The target is a SnoaL-like polyketide cyclase from Streptomycetaceae.

Target sequence: MAAQDAAGNGWSAVGYFYTALSTGDAGLMADAVDQDWTDVPSHPGLGTGVAGAEQLVGEIRSVFPDLTENITAVSRGGDRVHVSLLHCGTHSAEFAGVPATYKYVCFRGEETHTITHGLISTTEHWEDIDQFRKEVGA

Starting binder sequence: MSERSRESLSRITAAAEEFLNRHGIEVTIDEDRVELRYGDIRVEAPLAGLTETERALALFQLMDKFFARIR

Predicted structure:
Amino acid sequence: MAAQDAAGNGWSAVGYFYTALSTGDAGLMADAVDQDWTDVPSHPGLGTGVAGAEQLVGEIRSVFPDLTENITAVSRGGDRVHVSLLHCGTHSAEFAGVPATYKYVCFRGEETHTITHGLISTTEHWEDIDQFRKEVGA
Amino acid sequence: MSERSRESLSRITAAAEEFLNRHGIEVTIDEDRVELRYGDIRVEAPLAGLTETERALALFQLMDKFFARIR
């Protein structure tokens, strides 16, 4: 509640979101997402809200311990912030049906964050899985 | 913090600057401060003594302050 009143229209939240993912500081998600936050698509084991977003940081970095989110473009329409990026990291656990290859790879992503009361309430995401599979030789 | 994480934060910051520039908003970043300017509207935040993470976040926080003043 208080954080949403201080954060304004969601730019701070977007900053916290990507900083958490790119540094592994999962606690920053408390300033990025609201208590009802959902990842879209999601998976059966991923929670919602701040705890779900913190879990996401841990899950992704268990696959790519050196993950970075390399933003290439930002745009916005109303309450939706769109981010184009490259996910980069060393493929260190099963991902997209491919066992660890330990190759350093980059693959495209597109993400759209819905801003509700200054925090991210929904993150819609797409990853170029074909690019990932090609990069790791699968 | 790793070098790749540092570079990622720099890219996150650069992407935000490009977005602001596309909207006619001037961005000035130096060791001591960050400032956004649009016509007569000016907002700034200090950067001195901040970690690299805090410096990146300062820009996004300043964007919230700035857009709250635009109509």

All structures and binding effects described here are predicted by computation, and none has been measured in the laboratory.

The first design is Asp64→Gln. In the binder's second helix, Asp64 rests against the target's Gly8 and Trp11 and hydrogen bonds to the backbone of Asn9, Gly10, Trp11 and Ser12. Computed binding goes down sharply, and the variant has no reliable placement on the target. This stretch of target is where a loop turns into a helix, a place that typically exposes backbone NH groups. A short, negatively charged side chain probably caps them in a way the longer, neutral glutamine cannot.

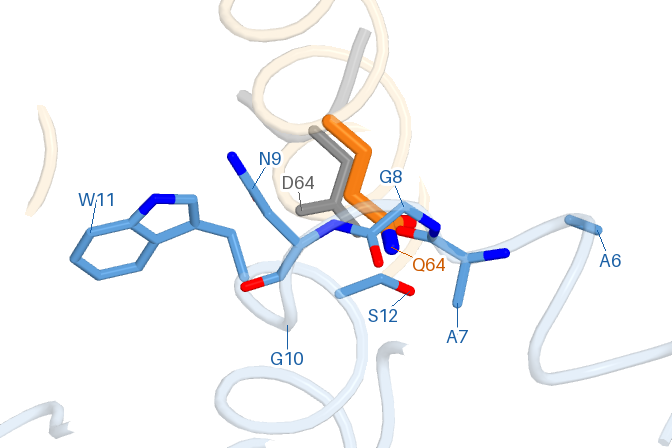
Asp64→Gln overlaid near target residues Ala6 to Ser12, with the old side chain in gray, the new one in orange and the target in blue. Throughout, dashed lines are the polar contacts of just the one model drawn; the text follows the consensus of the predictions, so the two can differ.

Phe19→Asp changes a residue in the binder's first helix that lies against the target's Trp11, Val74, Ser75 and Arg76. The mutation is predicted to be strongly deleterious. Aspartate only grazes Trp11 and Arg76, the binder shifts, and its Arg4 and Ser5 lose their contacts with the target. A nearby arginine might seem to invite an acid, but the site appears to need the broad nonpolar surface of the ring.

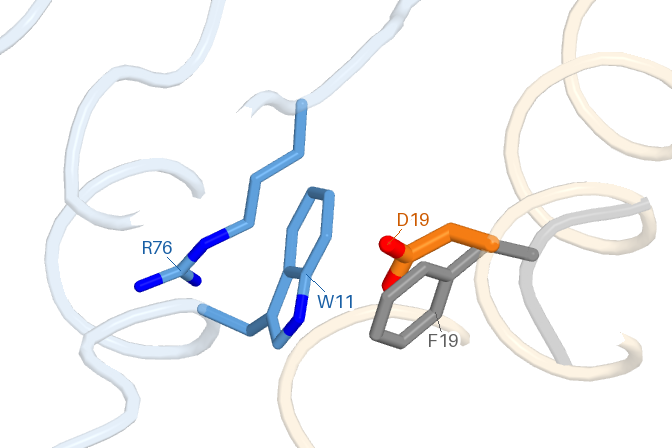
Phe19→Asp overlaid beside the target's Trp11 and Arg76.

Asp64→Tyr puts an aromatic ring in place of the carboxylate that bonds to the target backbone from Asn9 to Ser12. This design scores far below the starting one, and no dependable bound arrangement emerges. Tyrosine can form hydrogen bonds, but its single hydroxyl, at the end of a bulky ring, is presumably a poor match for several closely spaced backbone groups.

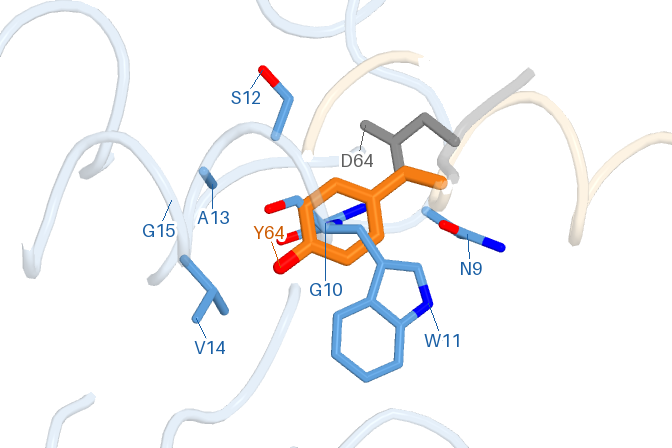
Asp64→Tyr overlaid near target residues Asn9 to Gly15.

With Phe19→Asn, a neutral amide replaces the ring that covers the target's Trp11 and Val74 to Arg76. Computed binding goes down. Asparagine makes a hydrogen bond to the Val74 backbone but gives up the packing. The penalty is milder than with aspartate, yet both results suggest that a small polar group cannot make up for the lost ring.

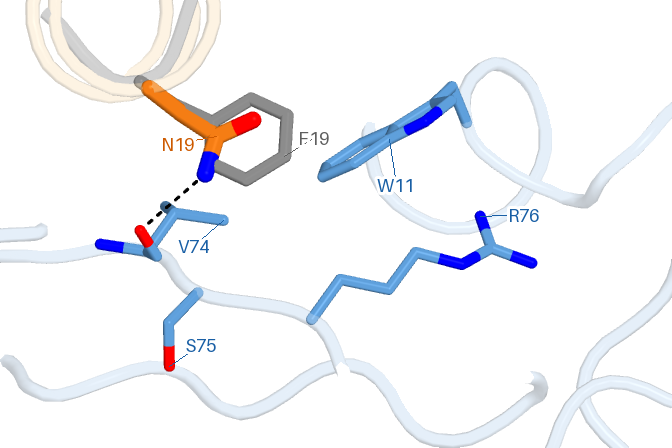
Phe19→Asn with the target's Trp11, Val74, Ser75 and Arg76.

Ala15→Val enlarges a first-helix residue whose methyl group touches the target's Ile71. The change is predicted to be deleterious. Valine reaches Ile71, Thr72, Ala73 and Val74, while the binder's Ile12 loses contact with the target's Tyr18. Touching more residues need not mean fitting better: the branched side chain may wedge the helix away from its preferred seat.

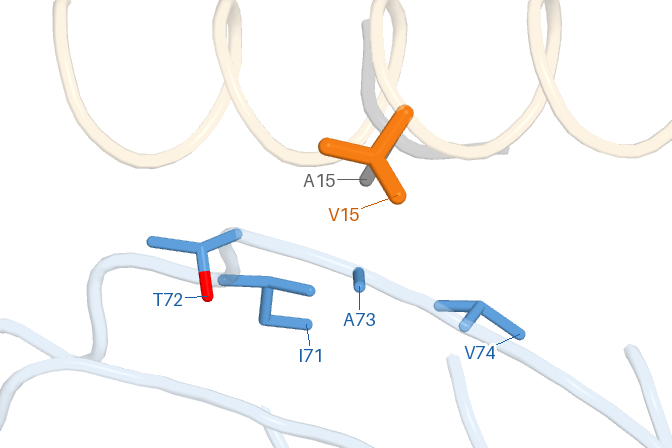
Ala15→Val beside target residues Ile71 to Val74.

Ala56→Asn alters a second-helix position that has no persistent contact with the target. Computed binding goes up, and this becomes the working design. Asparagine makes no lasting contact either. Elsewhere, binder Ile12 gains the target's Asn70, and binder Ala15 gains Thr72 and Ala73. The salt bridge from binder Arg4 to target Asp66 disappears, as do the hydrogen bonds from binder Ser5 and Ser8 to target Ser22. The effect seems indirect, and these exchanges do not clearly explain it.

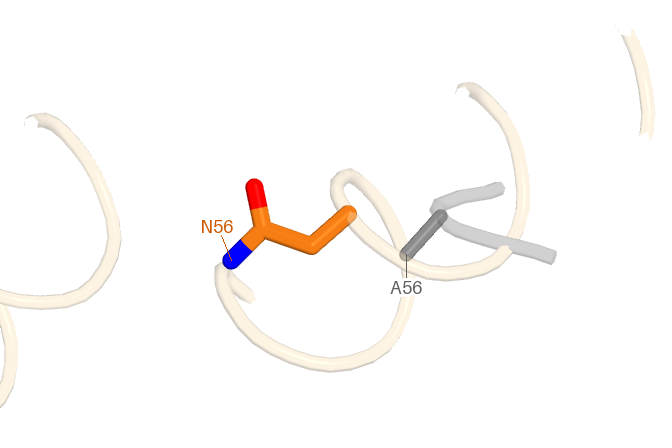
Ala56→Asn, with no target residue near enough to be drawn.

Phe60→Tyr adds a hydroxyl to a second-helix ring that sits against the target's Trp11, Gly15 and Ile71. The variant scores above the working design and replaces it, so both Asn56 and Tyr60 are carried forward. Tyrosine keeps Trp11 and Gly15 but leaves Ile71, and the binder shifts. Binder Ser8 again hydrogen bonds to target Ser22 and the Glu69 backbone and touches Thr68, while the contacts just gained by Ile12 and Ala15 go away. No hydrogen bond from the new hydroxyl to the target appears, so the benefit may come from how the binder is reseated.

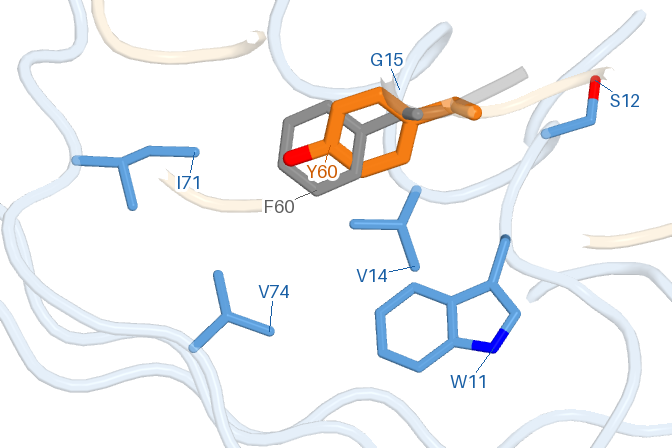
Phe60→Tyr among target residues including Trp11, Gly15 and Ile71.

Near the start of the first helix, Arg4→Lys swaps the basic side chain that leans on the target's Tyr104. The mutation is predicted to be neutral, and the working design keeps arginine. Lysine makes the same contact, which suggests that either long, positively charged side chain can serve here.

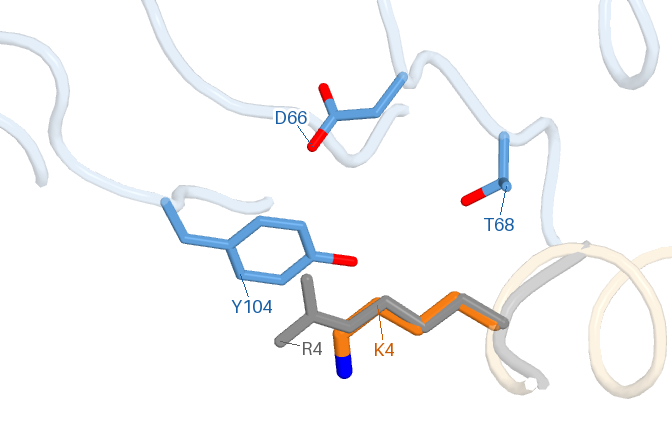
Arg4→Lys with the target's Asp66, Thr68 and Tyr104.

Ser5→Asn concerns the neighboring binder residue, which at this stage only brushes the target's Ser22 and Thr68. Computed binding is essentially unchanged, so serine stays. Asparagine skims the same pair and also Thr23. Such glancing contacts probably give the target little basis for preferring one small polar residue over the other.

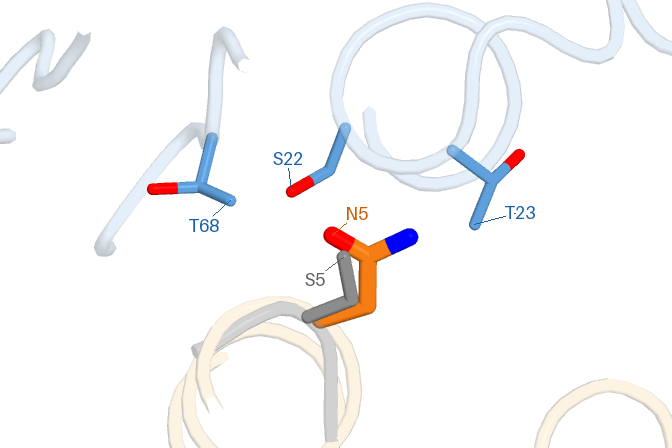
Ser5→Asn near the target's Ser22, Thr23 and Thr68.

Met63→Ser shortens a second-helix side chain that packs against the target's Trp11. Computed binding falls steeply, and the binder no longer has a well-defined position on the target. Methionine has just this one partner, but binder residues 19, 60, 64 and 67 gather around the same tryptophan. Serine likely leaves a hole in that enclosure, and may also weaken the binder's own core.

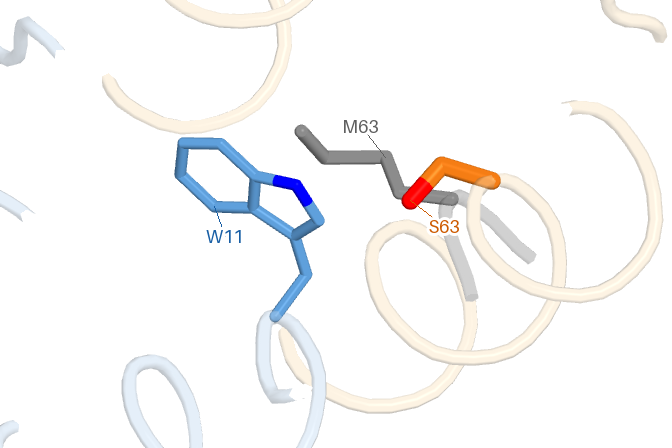
Met63→Ser overlaid beside the target's Trp11.

One helical turn farther along, Phe67→Leu replaces a ring that contacts the target's Ala6, Ala7 and Trp11. This design scores below the working design. Leucine holds on to Ala6 and Trp11 but loses Ala7, and a new contact between binder Asp64 and target Ser12 does not compensate. Hydrophobicity alone seems insufficient, perhaps because a flat ring covers more of this surface.

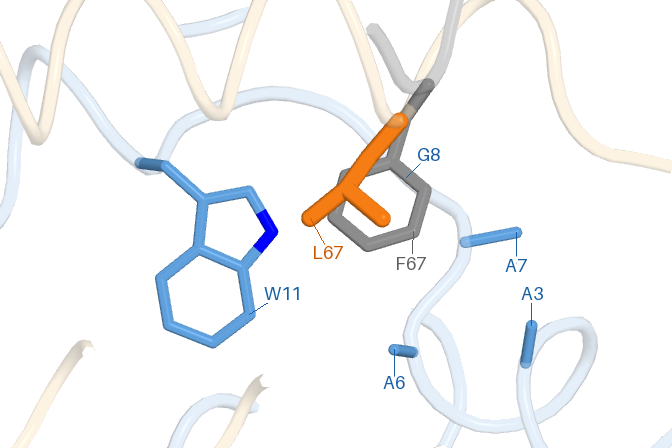
Phe67→Leu with target residues including Ala6, Ala7 and Trp11.

Ala15→Ile places a larger branched residue where the binder's alanine meets the target's Ile71. It is predicted to be deleterious. Like valine, isoleucine spreads across target residues Ile71 to Val74 without benefit. The helix probably runs too close to this strand to accept such bulk, and side chains branched at the beta carbon are also less favorable in helices than alanine.

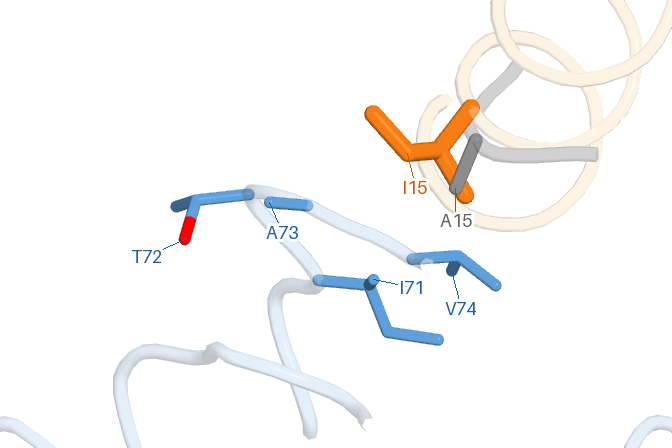
Ala15→Ile beside target residues Ile71 to Val74.

Ile12→Met changes a first-helix residue that sits against the target's Tyr18 and Ile71. The mutation is predicted to be beneficial and joins Asn56 and Tyr60 in the working design. Methionine retains Ile71 and trades Tyr18 for Gly15. In addition, binder Ser5 and His23 hydrogen bond to the backbone of target Ser22 and Ala2, respectively, and binder Leu57 touches target Thr19. Glycine leaves an open spot on the target helix, and a flexible, unbranched side chain plausibly reaches it more easily than isoleucine does.

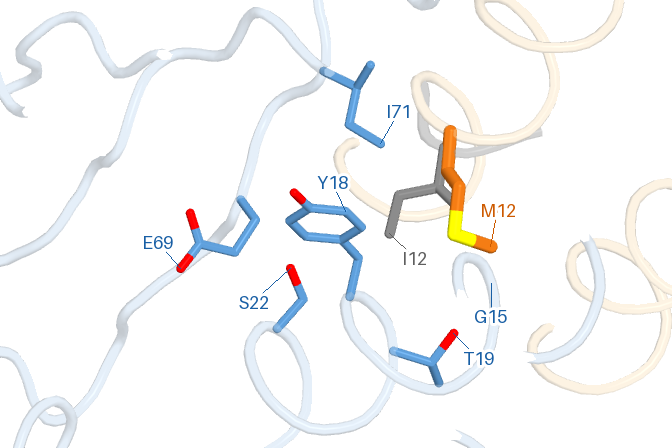
Ile12→Met among target residues including Gly15, Tyr18 and Ile71.

Arg71→Gln removes the charged side chain from the binder's C-terminal residue, which has only marginal contact with the target's Gln4 and Ala7. The design scores level with the working design and is not adopted. Glutamine has no stable partner on the target, and the bond from binder His23 to target Ala2 is lost. Neither that bond nor the arginine appears to contribute much.

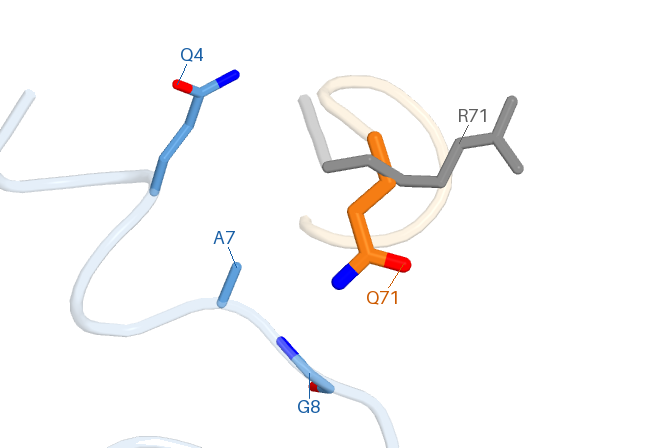
Arg71→Gln near the target's Gln4, Ala7 and Gly8.

Phe67→Tyr adds a hydroxyl to the binder ring lying on the target's Ala6, Ala7 and Trp11. Computed binding holds about steady, and phenylalanine is retained. Tyrosine preserves all of these contacts. Binder Asp64 gains a hydrogen bond to target Ser12, while binder His23 loses its bond to Ala2. Set beside the leucine result, this suggests that the aromatic ring matters and the hydroxyl is merely tolerated.

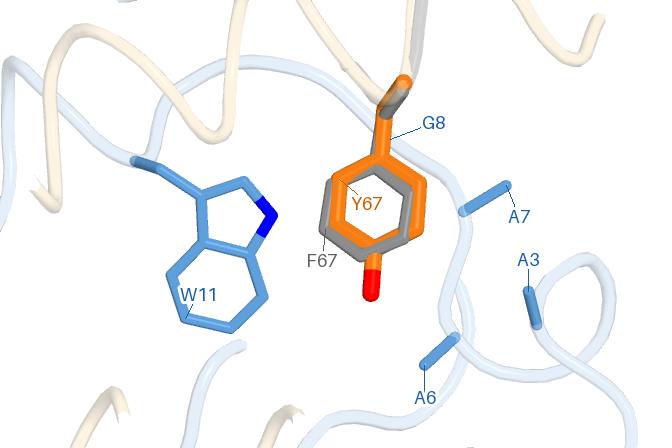
Phe67→Tyr with target residues including Ala6, Ala7 and Trp11.

Asp64→Leu substitutes a nonpolar side chain of similar shape for the aspartate, which now touches the target's Asn9 and Trp11 and bonds to the backbone of Gly10, Trp11 and Ser12. The change is predicted to be severely deleterious. The binder docks differently, with leucine against the target's Trp11, Val14, Ile71 and Val74. Together with glutamine and tyrosine, this points to a need for a compact carboxylate whose backbone hydrogen bonds set the binder's position.

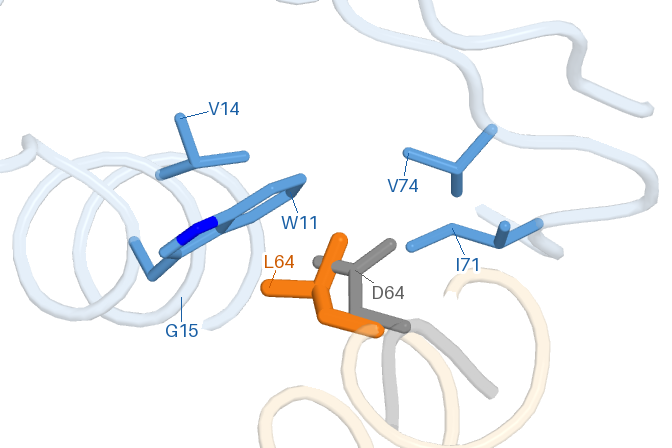
Asp64→Leu overlaid among the target's Trp11, Val14, Gly15, Ile71 and Val74.

The best design overall carries Ile12→Met + Ala56→Asn + Phe60→Tyr. Its computed binding is far above that of the starting binder, and its interface is predicted with confidence.

Final binder sequence: MSERSRESLSRMTAAAEEFLNRHGIEVTIDEDRVELRYGDIRVEAPLAGLTETERNLALYQLMDKFFARIR

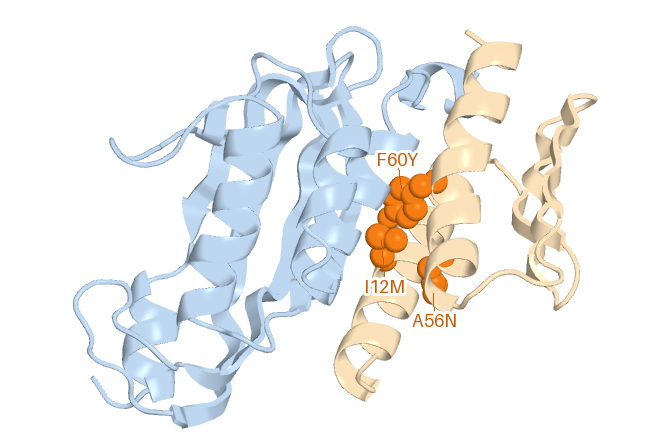
The whole final complex, with the target in pale blue, the binder in pale orange and the side chains that differ from the start as orange spheres.

For this target, the predictions favor a binder that encloses Trp11 and bonds to the backbone around it. That means aspartate at binder position 64, a substantial nonpolar residue such as methionine at 63, and aromatic rings at 19, 60 and 67. Tyrosine is preferred to phenylalanine at 60, while either serves at 67. Along the first helix, flexible methionine at 12 suits the space between the target's Gly15 and Ile71, and position 15 does best as a small alanine. Asparagine is favored over alanine at 56, although it has no steady contact to account for this.

Peripheral binder positions 4, 5 and 71 tolerate the polar replacements tried, with no predicted gain. The changes to avoid are replacing Asp64, putting small polar residues at 19 or 63, giving up the ring at 67, and adding branched bulk at 15, even when the new side chain touches more of the target.